Interviewer: What surface does the binder cover on this target, a CDI immunity protein domain-containing protein from Bacilli?

Designer: A stretch of strands and flanking loops, where exposed aromatic side chains lie among acidic ones. All structures and binding outcomes here are predicted, not measured.

Interviewer: The target sequence is MNRKYELQERKEDIDHLMSIYFDFINGTYLEVALKCFAAREGYGQEIIFAFFHSDLDDFDSAHLPRPLDDKHVLIELGYPAVEIEQLAFLDFKTFYHYLEENVKKEVEINPEKTRLNDLLAEVKCSLYDRAF

The starting 82-residue minibinder, our first parent, is MIRSERVLRLKAFMNFDRLSDERRAIFEDLEDMLDEMVDADREDSRKLYSEFLRDNPDLTDDNKSFVFRVFRGFSRQLRMRR

Predicted starting complex, target first:
Amino acid sequence: MNRKYELQERKEDIDHLMSIYFDFINGTYLEVALKCFAAREGYGQEIIFAFFHSDLDDFDSAHLPRPLDDKHVLIELGYPAVEIEQLAFLDFKTFYHYLEENVKKEVEINPEKTRLNDLLAEVKCSLYDRAF
Amino acid sequence: MIRSERVLRLKAFMNFDRLSDERRAIFEDLEDMLDEMVDADREDSRKLYSEFLRDNPDLTDDNKSFVFRVFRGFSRQLRMRR
């Protein structure tokens, strides 16, 4: 069985993929997602997913265009949203910046959601931890 | 027989009525497998998928790809709802 992937490497393409991610992962789902990311666990809804190394086993990894290591996050937009899967591999710094920008926008719209900032801080500690 | 809520949501999200006749027929054959996956662990879900392929040896490569994408998408939804 042959698989075709669209590996997104350009900034504008990754921006677009992440915009789709946050269209699905919003409101209370954003809080759940941030808790998952603080534990280096993936989260997704329906057709758009974020994966950490621990989320994928050998079966999953065999079907990727390249392996997901423990220093990157994989963003996947899949069927049935698209016929050809769209993938992006993001280092933790880049992934965190997308989370930070989205949380900033959410708190601007709804200032009482200060818990999102606490969760974001936990994610930063997890993703930027040098002792691992 | 009552389909699980998760399978009904997938069917609706796929816009089932707009699938080709061929893909629609294949999806109908998959529905029992998908229902069984709802309560299965990861290993048992892969066994169900392998059994489906074994039981349908005449699938074209394109149709096998469709089956895999449905299987993977549904498996991911089930794992991440937790």

What does F13E/R23K do to this binder?

Designer: Predicted binding is weaker. In the parent, F13 in helix 1 rests against the target's I47 and P80, and R23 in helix 2 pairs with its E83. Glutamate probably suits that nonpolar patch poorly, but the mutant has no reliable pose, and neither substitution is tested alone.

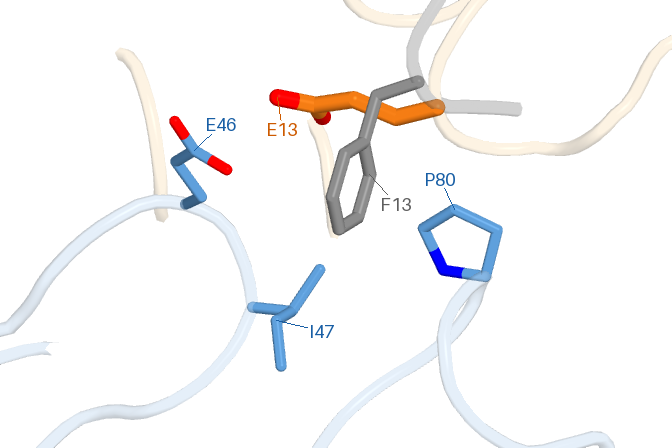
F13E near the target's E46, I47 and P80, with the old side chain gray, the new one orange and target residues blue. Throughout, dashed lines are the polar contacts of just the one model drawn; only those that persist from model to model count as bonds in the text.

Interviewer: What about R72F, in helix 4?

Designer: Computed binding goes up, making this the parent. The arginine forms salt bridges with the target's E76 and E85 but sits near its positive R3. Phenylalanine lies against R3, F59 and H63 instead, so relieving repulsion and adding packing apparently outweigh the lost bridges.

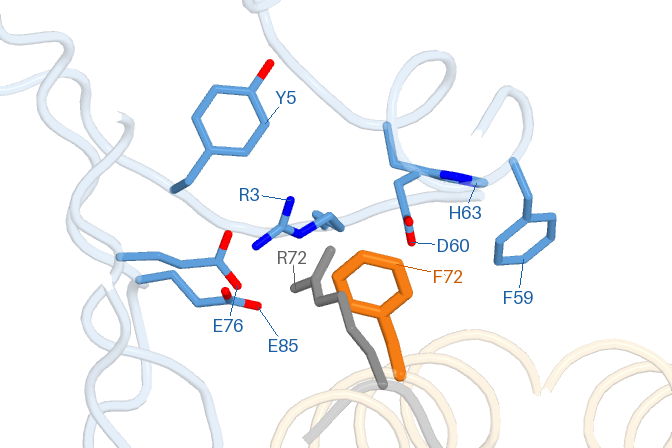
R72F among the target's R3, F59, H63, E76 and E85.

Interviewer: And R69M, one turn away?

Designer: It is expected to reduce affinity. The arginine touches the target's K4 and Y79 and holds E83 by a salt bridge and a backbone hydrogen bond. Methionine meets R3, Y79 and E85. In this parent, that packing seems not to repay the lost polar bonds.

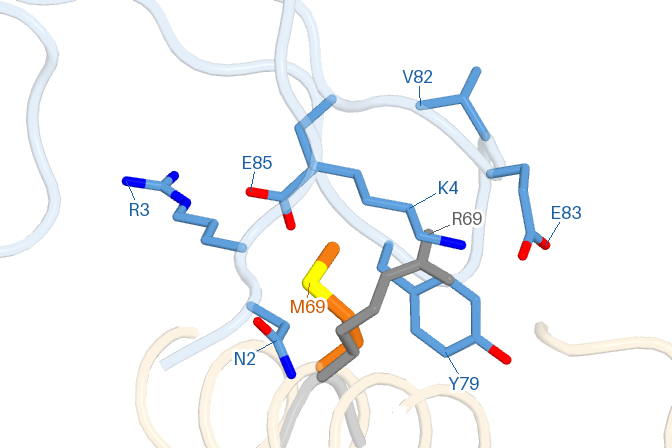
R69M near the target's R3, K4, Y79, E83 and E85.

Interviewer: How does F66Y/R69M fare?

Designer: Predicted binding is much weaker. In helix 4, Y66 leans on the target's Y79, which F66 only grazes, while M69 retains just Y79. The link to E83 is again missing, but the contacts don't explain the larger drop.

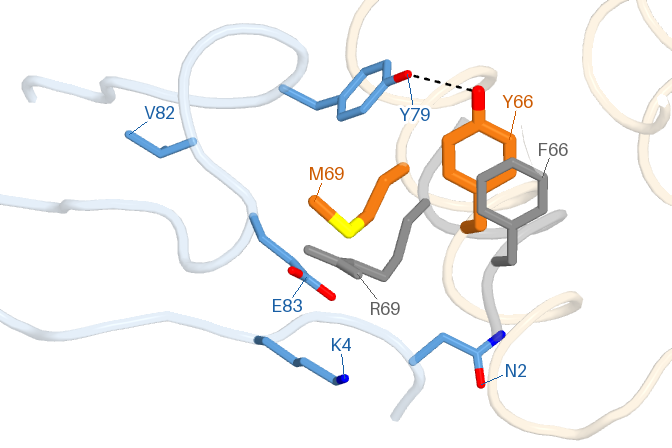
R69M and F66Y near the target's K4, Y79 and E83.

Interviewer: What happens with R46Y/F68E/R69N?

Designer: It is far less likely to bind, by the model, and has no dependable pose. The binder gives up R46 in helix 3, which contacts the target's D57 and F59, and F68 in helix 4, which covers M1 and H63. R69 goes too, so the blame can't be divided.

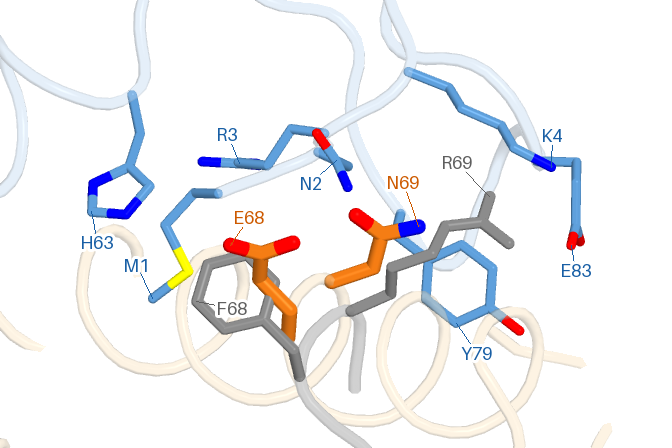
R69N and F68E near the target's M1, K4, H63, Y79 and E83.

Interviewer: And F13M/M80F?

Designer: The pair is predicted to strengthen binding and is carried forward. M13 reaches the target's P80, whereas this parent's F13 lies on E46 and I47. In the binder's terminal loop, F80 covers the same patch as methionine: the target's G42, Y43, G44, F49 and F51. A flat ring plausibly suits those glycines and aromatics, though either substitution could be responsible.

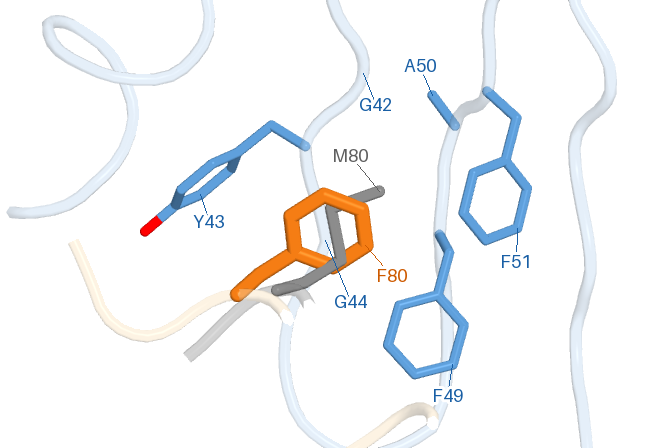
M80F beside the target's G42, Y43, G44, F49 and F51.

Interviewer: What comes of M14V/Q77F/R82Q?

Designer: Predicted binding is stronger, and all three enter the parent. V14 in helix 1 stays on the target's Y79 and P80, and F77 in helix 4 stays on E46. At the binder's end, Q82 settles against the target's Y29, where arginine only brushes Y43. With so little changed, the source of the gain is unclear.

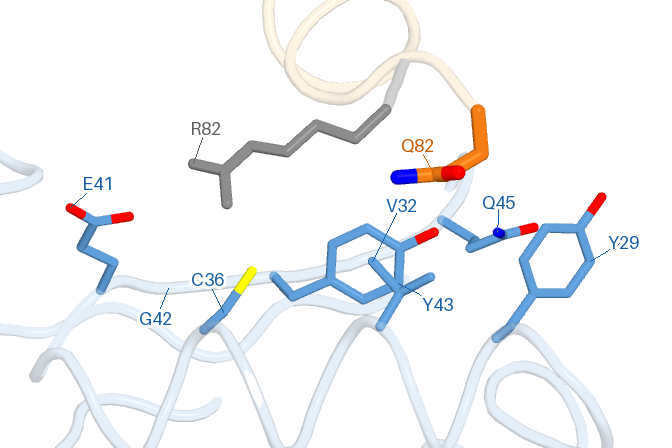
R82Q near the target's Y29, Y43 and Q45.

Interviewer: And F68H/F77E/Q82F?

Designer: Computed binding falls sharply, with no trustworthy pose. The parent's F68 lies on the target's F59 and H63, F77 on E46, and Q82 on Y29. Histidine is more polar than phenylalanine, and glutamate at 77 could repel E46, but these are only inferences.

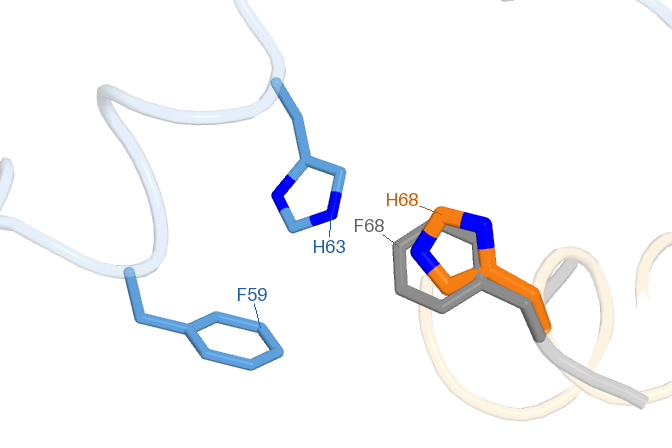
F68H by the target's F59 and H63, with the mutant overlaid on the parent's pose.

Interviewer: What does Q82M do?

Designer: Predicted binding is about the same, so the parent stays. Methionine only skims the target's Y29 and Q45, suggesting that glutamine's firmer contact with Y29 contributes little.

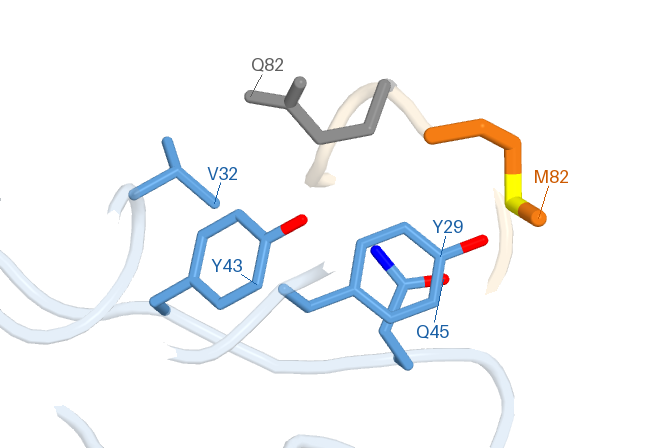
Q82M near the target's Y29, Y43 and Q45.

Interviewer: How about R46F/R69H/Q82N?

Designer: This is expected to reduce affinity greatly. F46 keeps the target's F59 but cannot form arginine's salt bridges to D57 and D60. H69 keeps Y79 but loses E83, and N82 has only glancing contacts. Removing positive charge from an acidic surface is a likely cost.

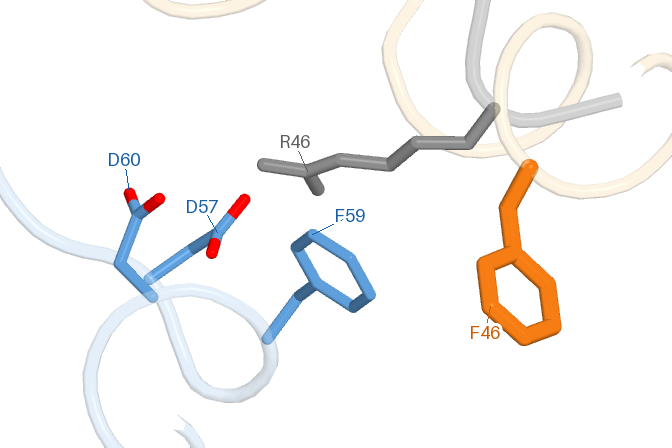
R46F beside the target's D57, F59 and D60.

Interviewer: And R69G/Q82K?

Designer: Computed binding drops steeply. Glycine gives up the bridge to the target's E83 and most of the contact with Y79, and it tends to destabilize helices. K82 leaves Y29 and hardly reaches Y43. Position 69 is the likelier cause, though it isn't isolated.

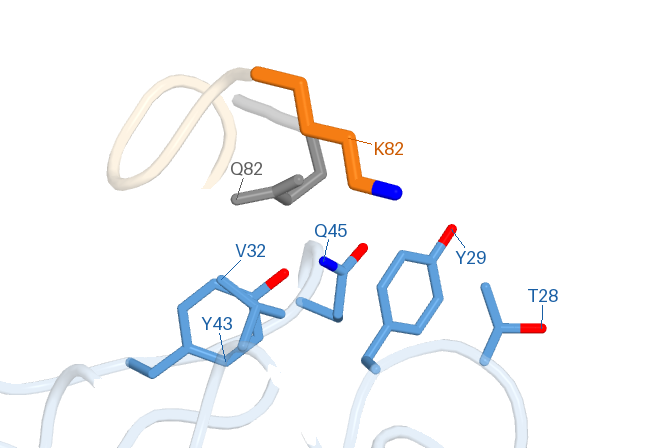
Q82K near the target's Y29, Y43 and Q45.

Interviewer: What about S65D/R69M/G73A, all in helix 4?

Designer: It is more likely to bind, by the model, and becomes the parent. M69 replaces the salt bridge with packing on the target's E83 and keeps Y79. A73 presses on Y79, which glycine scarcely reaches, and may steady the helix. D65 grazes the target's N2 and positive K4, where serine has no lasting contact. Since R69M alone weakens predicted binding in an earlier parent, its value apparently depends on its surroundings.

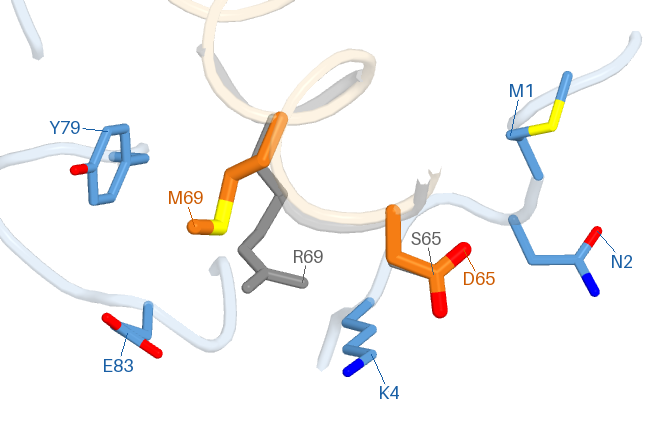
R69M and S65D near the target's N2, K4, Y79 and E83.

Interviewer: And L10Y/D29G/F66Y?

Designer: Computed binding holds roughly level, and the parent is unchanged. Y10 in helix 1 rests on the target's P80, as leucine does, and position 29 in helix 2 stays off the interface. Y66 adds packing and a hydrogen bond to the target's Y79, with no net benefit.

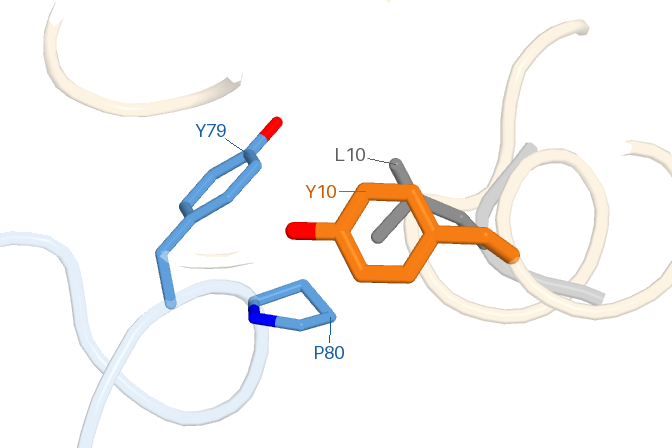
L10Y beside the target's Y79 and P80.

Interviewer: What does V14I/D65N/F77R do?

Designer: It is predicted to weaken binding considerably. I14 keeps the target's Y79 and P80, and R77 stays on E46, adding a hydrogen bond to its backbone. Uncharged N65 leaves K4 and brushes M1. Elsewhere, the binder's F72 and R79 lose the target's F59 and F51 respectively, so disturbed packing may outweigh the new bond.

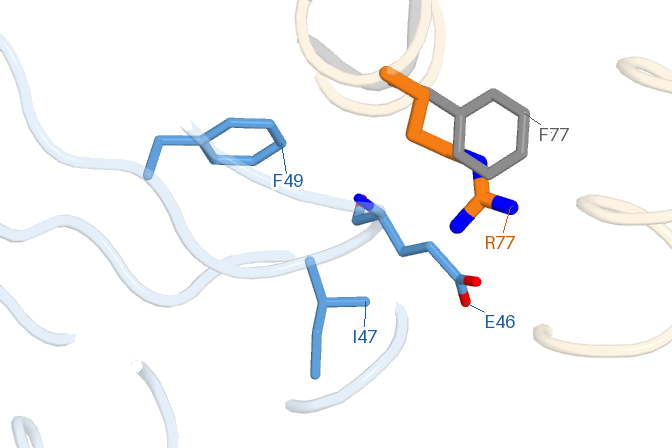
F77R near the target's E46, I47 and F49.

Interviewer: And L10V/Y49F/F71Y?

Designer: Predicted binding is far weaker. The shorter V10 no longer reaches the target's P80. F49 in the binder's helix 3 gains contact with the target's F59, and Y71 in helix 4 stays on it. Losing P80 or burying a hydroxyl beside F59 could each be costly.

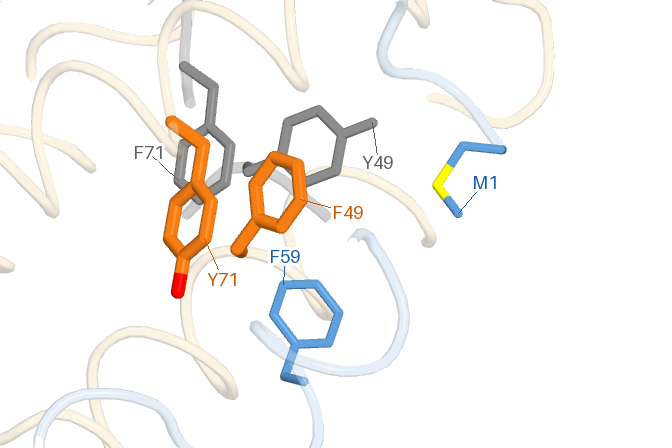
F71Y and Y49F near the target's M1 and F59.

Interviewer: How does R46Y/Y49F/F77N fare?

Designer: Computed binding goes down. Y46 keeps the target's F59 and hydrogen-bonds to D57, but the salt bridges to D57 and D60 are gone. The binder's F49 picks up the target's M1, while N77 all but lets go of E46. Lost charge pairing and lost packing may both matter.

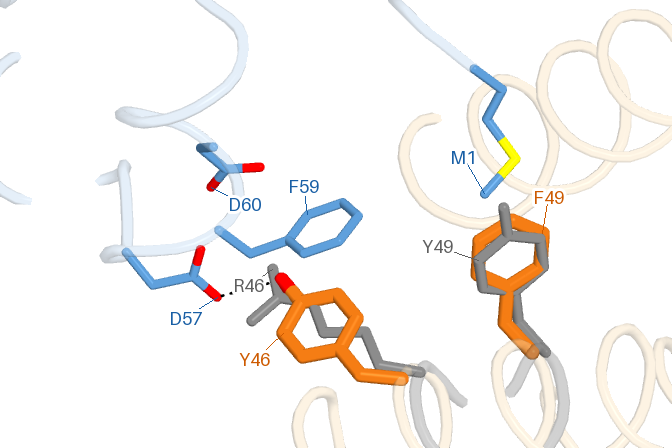
R46Y and Y49F near the target's M1, D57, F59 and D60.

Interviewer: And F66Y by itself?

Designer: Predicted binding hardly moves, so F66 stays. Tyrosine again packs against the target's Y79 and hydrogen-bonds to it. Perhaps the bond merely replaces one with water.

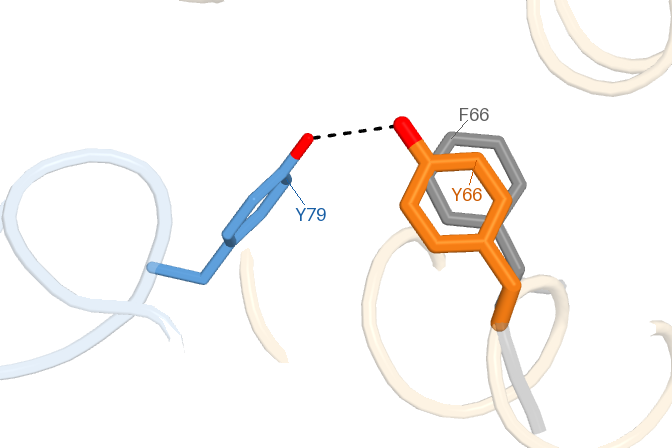
F66Y beside the target's Y79.

Interviewer: What about D65Y/M69Y/Q82Y?

Designer: This mutant is much less likely to bind, by the model. Y65 meets the target's M1 and N2, bonding to N2's backbone. Y69 keeps Y79 but trades E83 for R3, and Y82 rests on Y29. The rings may shift the fit, since the binder's M13, R23 and R79 lose the target's E46, E83 and F51 respectively.

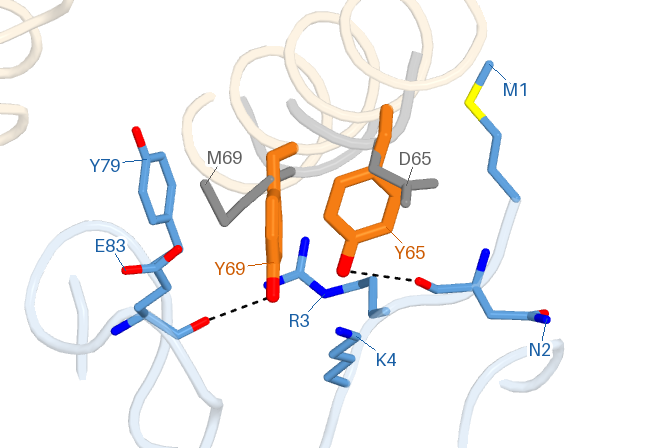
M69Y and D65Y near the target's M1, N2, R3, Y79 and E83.

Interviewer: And E28L, in helix 2?

Designer: Expected affinity is essentially unchanged, and the substitution isn't kept. Neither side chain makes lasting contact with the target, which probably explains it.

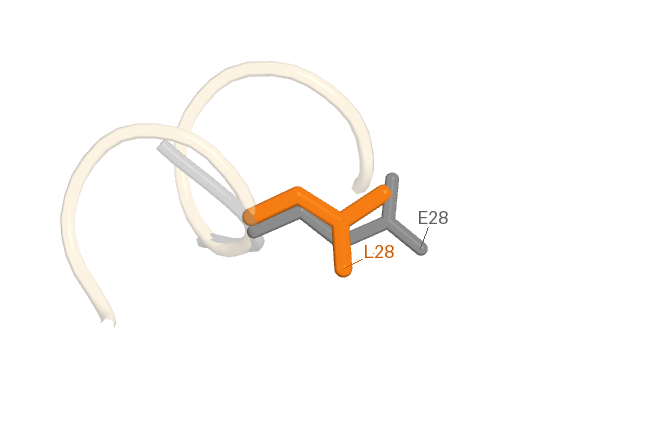
E28L, with no target residue close enough to draw.

Interviewer: Which design is best overall?

Designer: The one combining R72F, F13M/M80F, M14V/Q77F/R82Q and S65D/R69M/G73A. Its predicted binding is far stronger than the starting design's, and its interface is modelled with confidence.

Its sequence is MIRSERVLRLKAMVNFDRLSDERRAIFEDLEDMLDEMVDADREDSRKLYSEFLRDNPDLTDDNKDFVFMVFFAFSRFLRFRQ

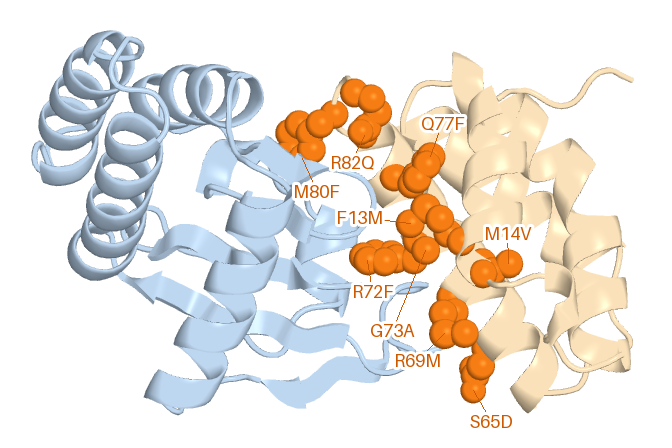
The final complex, with the target pale blue, the binder pale orange and side chains that differ from the start as orange spheres.

Interviewer: What does this target want from a binder?

Designer: The predictions favor nonpolar packing, with arginines facing the acidic patches. Helix 4 carries much of the interface, with phenylalanines at 68, 71 and 72 over the target's R3, F59 and H63, and F77 on its E46. Phenylalanine at 72 has the clearest support, being tested alone. The binder's F80 covers the patch around the target's F49 and F51, while L10, M13, V14, M69 and A73 surround its Y79 and P80.

For charge, the favored design keeps the binder's R42, R46 and R76 facing the target's D57, D60 and E76, with R9 paired to its E46 and R23 to its E83.

The predictions argue against a positive side chain at binder position 72, and against R69M without supporting changes. More tentatively, since these substitutions come in groups, they disfavor replacing R46, shortening L10, putting polar side chains at 13, 68 or 77, and putting glycine or a ring at 69. Extra contacts alone, as with Y66, need not improve predicted binding.